# Side-chain swaps in a nanobody against nickel superoxide dismutase

A surface that mixes charged and hydrophobic groups poses a chemical problem: a binder must cover the hydrocarbon without stripping water from charges that it leaves unpaired. The site studied here, on nickel superoxide dismutase from Pseudomonadota, was such a surface, with carboxylates, arginines and leucines on helices beside a proline-rich loop.

Target sequence: MFHKLLEKVDALVNFERASAHCDIPCKIYDPVSAQLAALSVIRFADLIEELNGENPAQLVRLVREKEIHAEKVKQEIRVIWGDYFKAPQIEKYPDVHELAHKIMMAGSACKQHTSRDKGVELLNLVNQFAEYFWSSKDVATYTATCPYPPAEQVVYPKLA

Starting nanobody: QVQLVETGGGLVQPGGSLRLSCTASGYDFSKSAMNWVRQAPGKGLEWLSGIRKTGRPLYYVDSVKGRFTISRDNAKNTLYLQMNSLQPDDTAVYFCAREDFDYDTMITRYYWGQGTQVTVSS

Co-folded model of the target and the binder:
Amino acid sequence: MFHKLLEKVDALVNFERASAHCDIPCKIYDPVSAQLAALSVIRFADLIEELNGENPAQLVRLVREKEIHAEKVKQEIRVIWGDYFKAPQIEKYPDVHELAHKIMMAGSACKQHTSRDKGVELLNLVNQFAEYFWSSKDVATYTATCPYPPAEQVVYPKLA
Amino acid sequence: QVQLVETGGGLVQPGGSLRLSCTASGYDFSKSAMNWVRQAPGKGLEWLSGIRKTGRPLYYVDSVKGRFTISRDNAKNTLYLQMNSLQPDDTAVYFCAREDFDYDTMITRYYWGQGTQVTVSS
């Protein structure tokens, strides 16, 4: 009896482990985190421009934050690209690997430069990735100016 | 203490124009970015436009692009919003907002005026 109970507990644990490997993604994926990080890169580029070469300590802190957020874009895109985009999505969006690589390169360029234009280029690529993501879920998108600084164009899902 | 006073609101017909002013005191106006923000009845805040301390515009929200122009006169400590082609949807309380960025926390704090009412009605 006691041995049979332990076998039943082990079977339940193994069943729950096997159920955790289902086809439906168990992790929540949303490109908004990458989009917000790209907007932050642009915001920090603007703040660096406003500083206008004054106060080296403040410049170093702004550059550090810009680089942290540029790296966050790359990390968030790698997670979605690596874990969400499987054979069905790749078949529908065959250039997604090239787009992800362009995002890695644009993110690196944002770390190496302080220009706003590099941040906008990164955001535009992340927005294209967001379009692929939402389209793969049969969700339409629209583009609008975000209602806060840096006030750039962002791709939003039409959830209604 | 920081004070921001908006003026120039009022009643205007659709298609009309208004120029809002925001007079600043209690800080160095020439060292801060400034914004115009509005709140329509029963709605949340809408960030309309921002301007760099240099006077170069930073952004416009899509709903006002081509109709509204942000500007500043640092010698007069005054921020402006020229509003053209006004429509009923532009009816709101309009606020100016001072940007105060804290380099230690990387947080922007905003200081607000009391606002000025703009009503667009036929």

All structures and effects on binding were computational predictions, not measurements. Residues were numbered sequentially along each chain, without an antibody numbering scheme. Each variant was built on and compared with the baseline, the leading design at that point.

## Tyrosine 59 to leucine and methionine 106 to arginine

Binder Tyr59 (CDR2) lay against target Pro149 and Ala151, and binder Met106 (CDR3) against target Arg61, Leu62 and Glu65. The variant scored about level with the baseline and was not kept. Leu59 contacted target Ala151 and Glu152. Arg106 formed a salt bridge with target Glu65 but approached target Arg64, so attraction and repulsion may have cancelled.

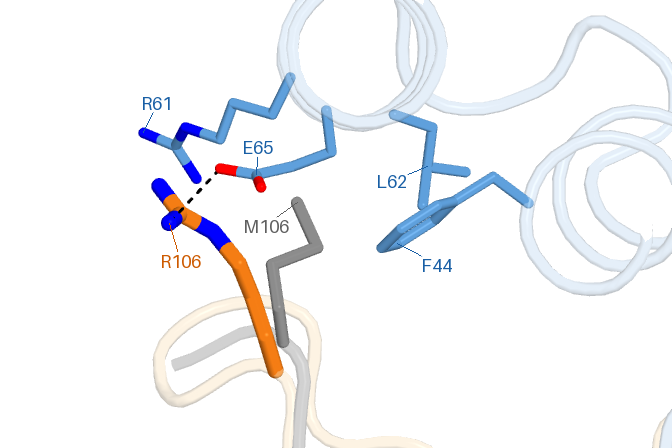
Methionine 106 to arginine, with the old side chain gray, the new one orange, and target Phe44, Arg61, Leu62 and Glu65 blue. The close-ups each come from a single predicted structure, whose polar contacts are dashed; the text goes by what most predictions agree on, which may be fewer bonds.

## Glutamate 99 to asparagine and tyrosine 103 to methionine

In CDR3, Glu99 formed a salt bridge with target Arg43, while Tyr103 covered target Leu51, Gln58 and Leu62 and made a backbone hydrogen bond to Arg61. The predicted effect was strongly negative. The nanobody could not be placed reliably, and losing either the charge pair or the ring could have been responsible.

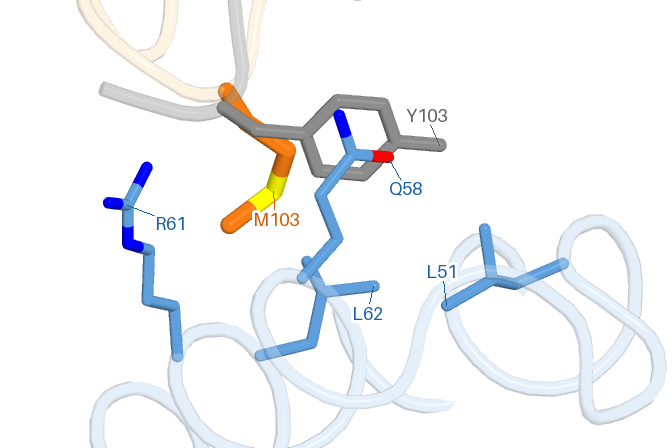
Tyrosine 103 to methionine, with target Leu51, Gln58, Arg61 and Leu62.

## Alanine 33 to methionine and threonine 108 to isoleucine

Ala33 (CDR1) had no consistent target contact, and Thr108 (CDR3) hydrogen-bonded to target Arg43. This variant was predicted to bind more tightly and became the baseline. Met33 rested against target Glu50, whereas Ile108 only grazed target Arg43 and Leu47. Binder Arg52 also gained bonds to target Glu50 and the Asp46 backbone, and was no longer close to target Arg116. The added packing may have helped, but the two swaps were not separated.

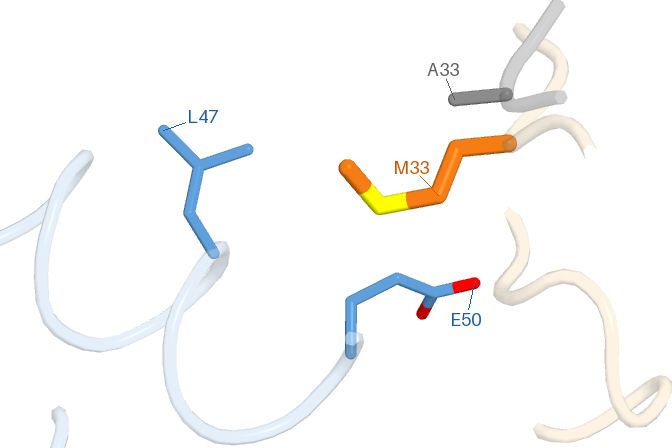
Alanine 33 to methionine, with target Leu47 and Glu50.

## Methionine 33 to asparagine and tyrosine 59 to tryptophan

Binder Met33 contacted target Glu50, and binder Tyr59 touched target Ala151. The pair of swaps scored far below the baseline. No dependable binding geometry emerged, leaving lost packing at position 33 and excess bulk at 59 as possible causes.

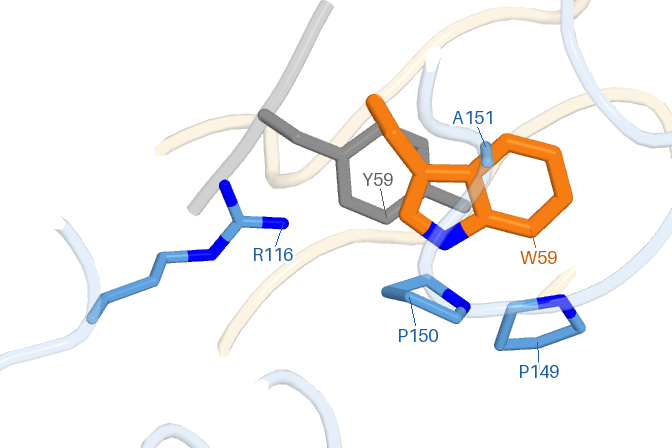
Tyrosine 59 to tryptophan, with target Arg116, Pro149, Pro150 and Ala151.

## Tyrosine 103 to arginine

Binder Tyr103 lay across target Leu51, Gln58 and Leu62. Its replacement was predicted to destabilize the complex greatly. Arg103 retained contact with target Gln58 and the backbone bond to Arg61 but lost both leucines, and contacts gained elsewhere did not compensate. A flexible, charged side chain was probably a poor cover for this hydrophobic patch.

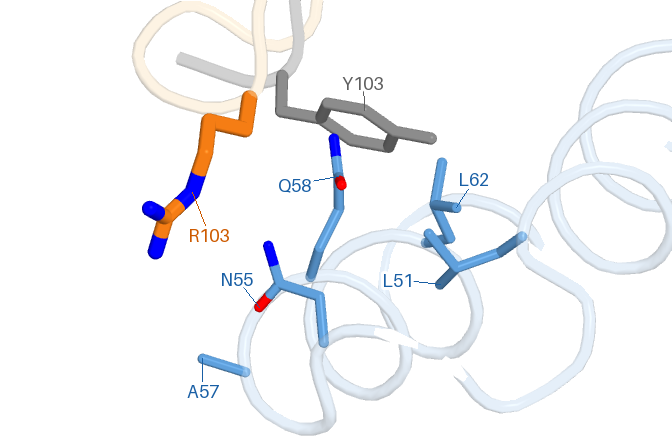
Tyrosine 103 to arginine, with target Leu51, Gln58 and Leu62.

## Arginine 52 to leucine

Arg52 (CDR2) formed salt bridges with target Asp46, Glu49 and Glu50 and hydrogen-bonded to the Asp46 backbone. The predicted effect was positive, and the swap was carried forward. Leu52 gave up those bonds but still packed against target Glu49 and Glu50, while binder Met33 gained a backbone hydrogen bond to that Glu50. Surface salt bridges often barely repay the cost of shedding water, so covering the glutamates' methylene groups with leucine may have been more economical.

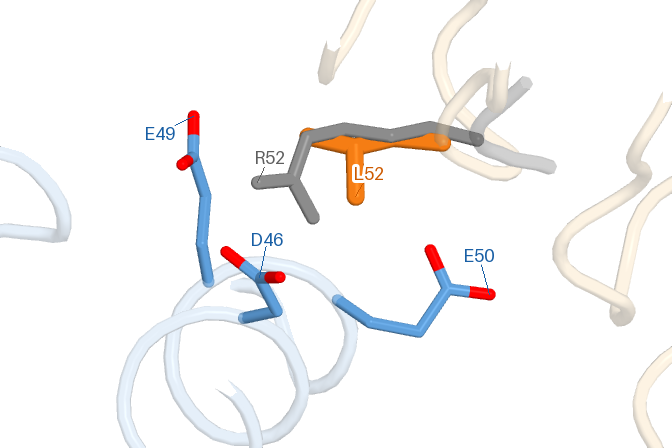
Arginine 52 to leucine, with target Asp46, Glu49 and Glu50.

## Leucine 52 to lysine and glutamate 99 to lysine

Binder Leu52 sat against target Glu49 and Glu50, and binder Glu99 paired with target Arg43. The variant was predicted to bind far more weakly. Its position on the target was uncertain; repulsion between Lys99 and target Arg43 was plausible, although Lys52 may have contributed.

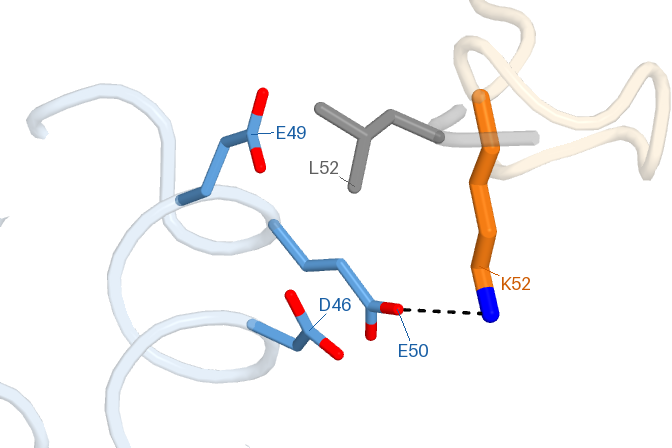
Leucine 52 to lysine, with target Asp46, Glu49 and Glu50.

## Methionine 33 to alanine and methionine 106 to leucine

Binder Met33 leaned on target Glu50, and binder Met106 on target Arg61 and Leu62. Together the swaps scored below the baseline. Ala33 kept only the backbone bond to target Glu50, and Leu106 shifted to target Glu65. Reduced packing at either position could explain the decline.

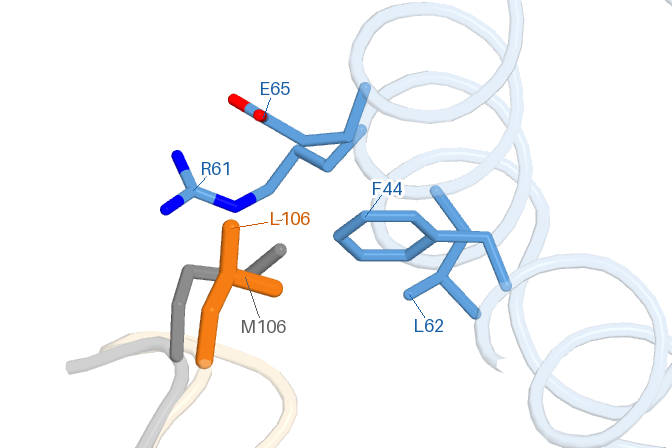
Methionine 106 to leucine, with target Phe44, Arg61, Leu62 and Glu65.

## Methionine 33 to alanine and lysine 53 to arginine

Binder Met33 and Lys53 (CDR2) both packed against and hydrogen-bonded to target Glu50, and Lys53 formed a salt bridge with target Glu54. A large negative effect was predicted. Arg53 preserved the lysine's contacts and added a bond to the backbone of target Leu51, while Ala33 again lost the methionine's packing. These contacts did not explain the size of the drop.

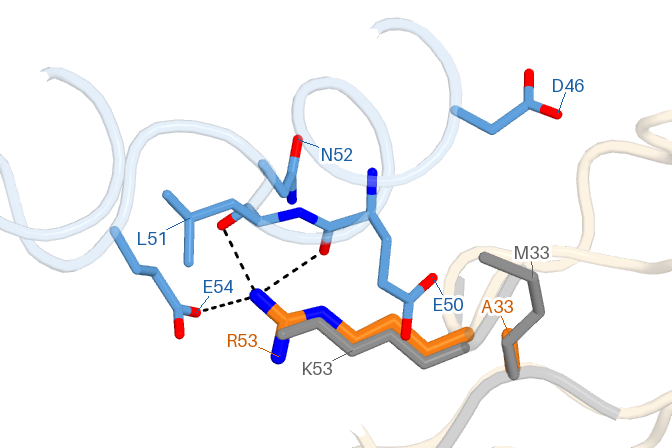
Lysine 53 to arginine and methionine 33 to alanine, with target Glu50, Leu51 and Glu54.

## Leucine 58 to asparagine and tyrosine 103 to tryptophan

Leu58 (CDR2) touched target Asp46, and binder Tyr103 covered target Leu51, Gln58 and Leu62. The variant scored far below the baseline. Asn58 hydrogen-bonded to target Asp46 and Trp103 kept the tyrosine's partners, but binder Asp104 lost its backbone bond to target Arg61. The larger ring may have displaced CDR3, or the polar asparagine may have been costly to bury.

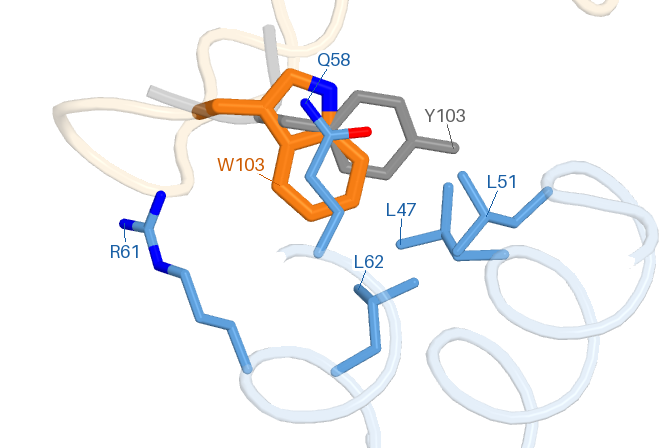
Tyrosine 103 to tryptophan, with target Leu47, Leu51, Gln58, Arg61 and Leu62.

## Methionine 33 to arginine and lysine 53 to arginine

Binder Met33 and Lys53 shared target Glu50, with the lysine also reaching target Glu54. The swaps were predicted to destabilize the complex severely. No trustworthy arrangement was obtained. Despite their complementary charge, two bulky arginines may have crowded this acidic surface.

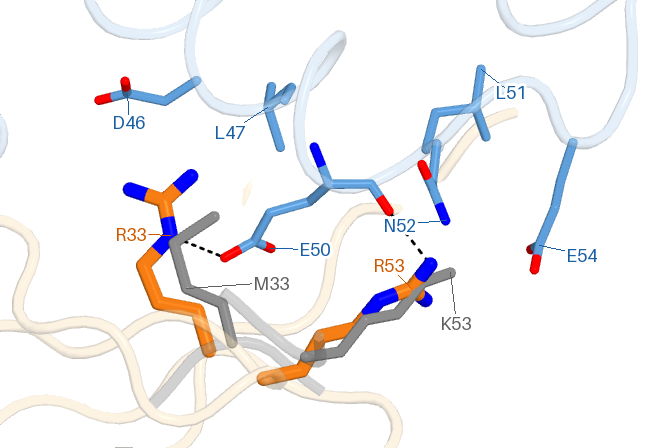
Methionine 33 to arginine and lysine 53 to arginine, with target Asp46, Glu50 and Glu54.

## Methionine 33 to histidine

Binder Met33 engaged target Glu50 through packing and a backbone hydrogen bond. With this swap alone, the nanobody was predicted to bind much more weakly. New contacts could not be assigned, but a rigid, polar ring may have fitted poorly where a flexible, nonpolar chain had lain.

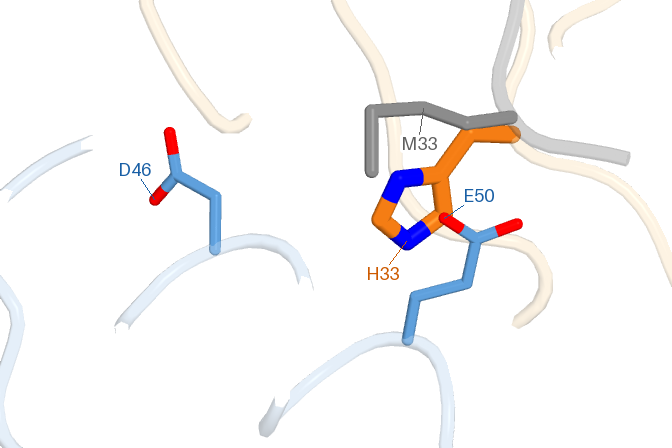
Methionine 33 to histidine, with target Asp46 and Glu50.

## Serine 32 to lysine and methionine 106 to asparagine

Ser32 (CDR1) only brushed target Glu50, while binder Met106 rested on target Arg61 and Leu62. The predicted effect was negative. Lys32 remained marginal, and Asn106 hydrogen-bonded to target Glu65. Binder Trp47 gained contact with target Pro147, but binder Tyr103 lost target Leu51, suggesting that poorer coverage of the leucines contributed.

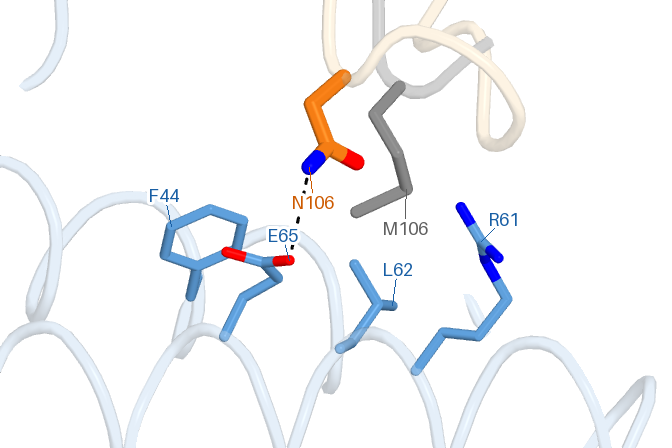
Methionine 106 to asparagine, with target Phe44, Arg61, Leu62 and Glu65.

## Arginine 56 to lysine and aspartate 104 to glycine

Arg56 (CDR2) formed a salt bridge with target Glu49, and Asp104 (CDR3) made a backbone hydrogen bond to target Arg61. Predicted binding was essentially unchanged, and the baseline was retained. Lys56 preserved the salt bridge, while Gly104 made only slight contact with target Arg61. Either cation apparently sufficed at position 56, and the aspartate side chain probably mattered little.

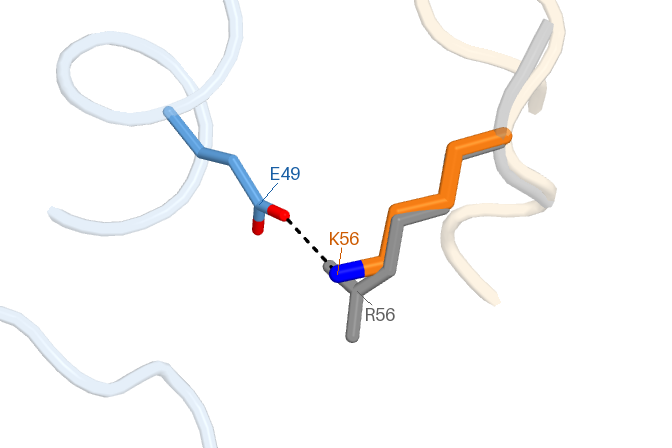
Arginine 56 to lysine, with target Glu49.

## Glutamate 99 to lysine

Binder Glu99 supplied the countercharge to target Arg43. The variant scored far below the baseline. It had no well-defined placement on the target, most likely because an attractive charge pair had become a repulsive one.

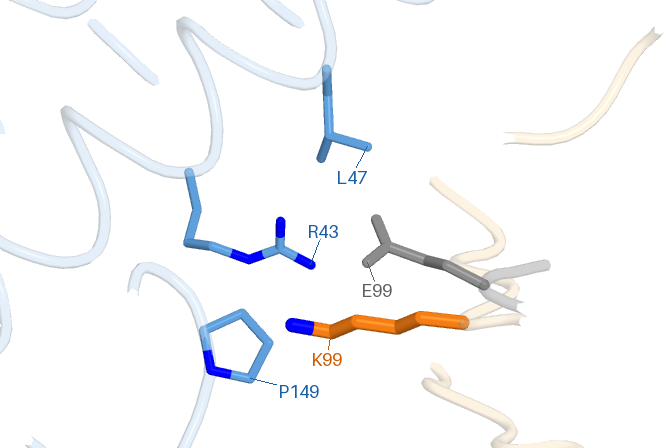
Glutamate 99 to lysine, overlaid on the baseline's pose, with target Arg43, Leu47 and Pro149.

## The resulting design

The best design combined alanine 33 to methionine, arginine 52 to leucine and threonine 108 to isoleucine. It scored far above the starting nanobody, and its interface was predicted with confidence.

Final nanobody: QVQLVETGGGLVQPGGSLRLSCTASGYDFSKSMMNWVRQAPGKGLEWLSGILKTGRPLYYVDSVKGRFTISRDNAKNTLYLQMNSLQPDDTAVYFCAREDFDYDTMIIRYYWGQGTQVTVSS

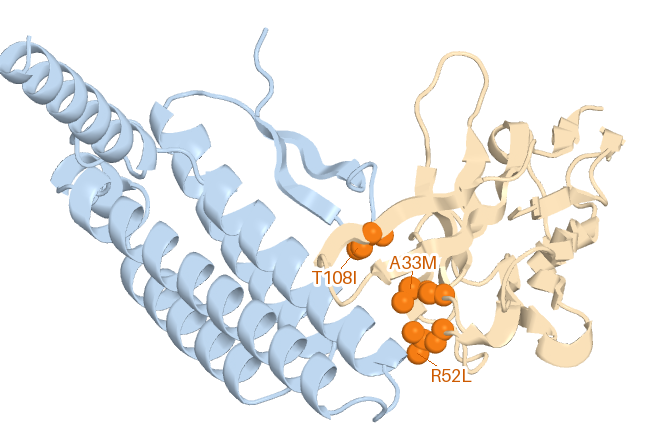
The final complex, with the target pale blue, the binder pale orange and the side chains changed from the start as orange spheres.

## What the predictions favored at this site

In CDR3, the predictions favored an acidic residue at position 99, facing target Arg43, and tyrosine at 103, over target Leu51 and Leu62. Binder Phe101, never varied, and Met106 completed the cover of the leucine patch, although arginine at 106 was tolerated in a paired swap.

Against target Glu49 and Glu50, they favored nonpolar packing by binder Leu52 and Met33, the latter introduced together with Ile108. Positive charge suited the flanks, with binder Lys53 reaching target Glu54, and either lysine or arginine at binder position 56 reaching target Glu49.

Single swaps argued against lysine at 99, arginine at 103 and histidine at 33 of the binder. Arginine at 53 and tryptophan at 103 were suspect but were tested only in pairs. Overall, the predictions favored preserving packing and the charge pair with target Arg43 over adding hydrogen bonds or matching every carboxylate with a cation.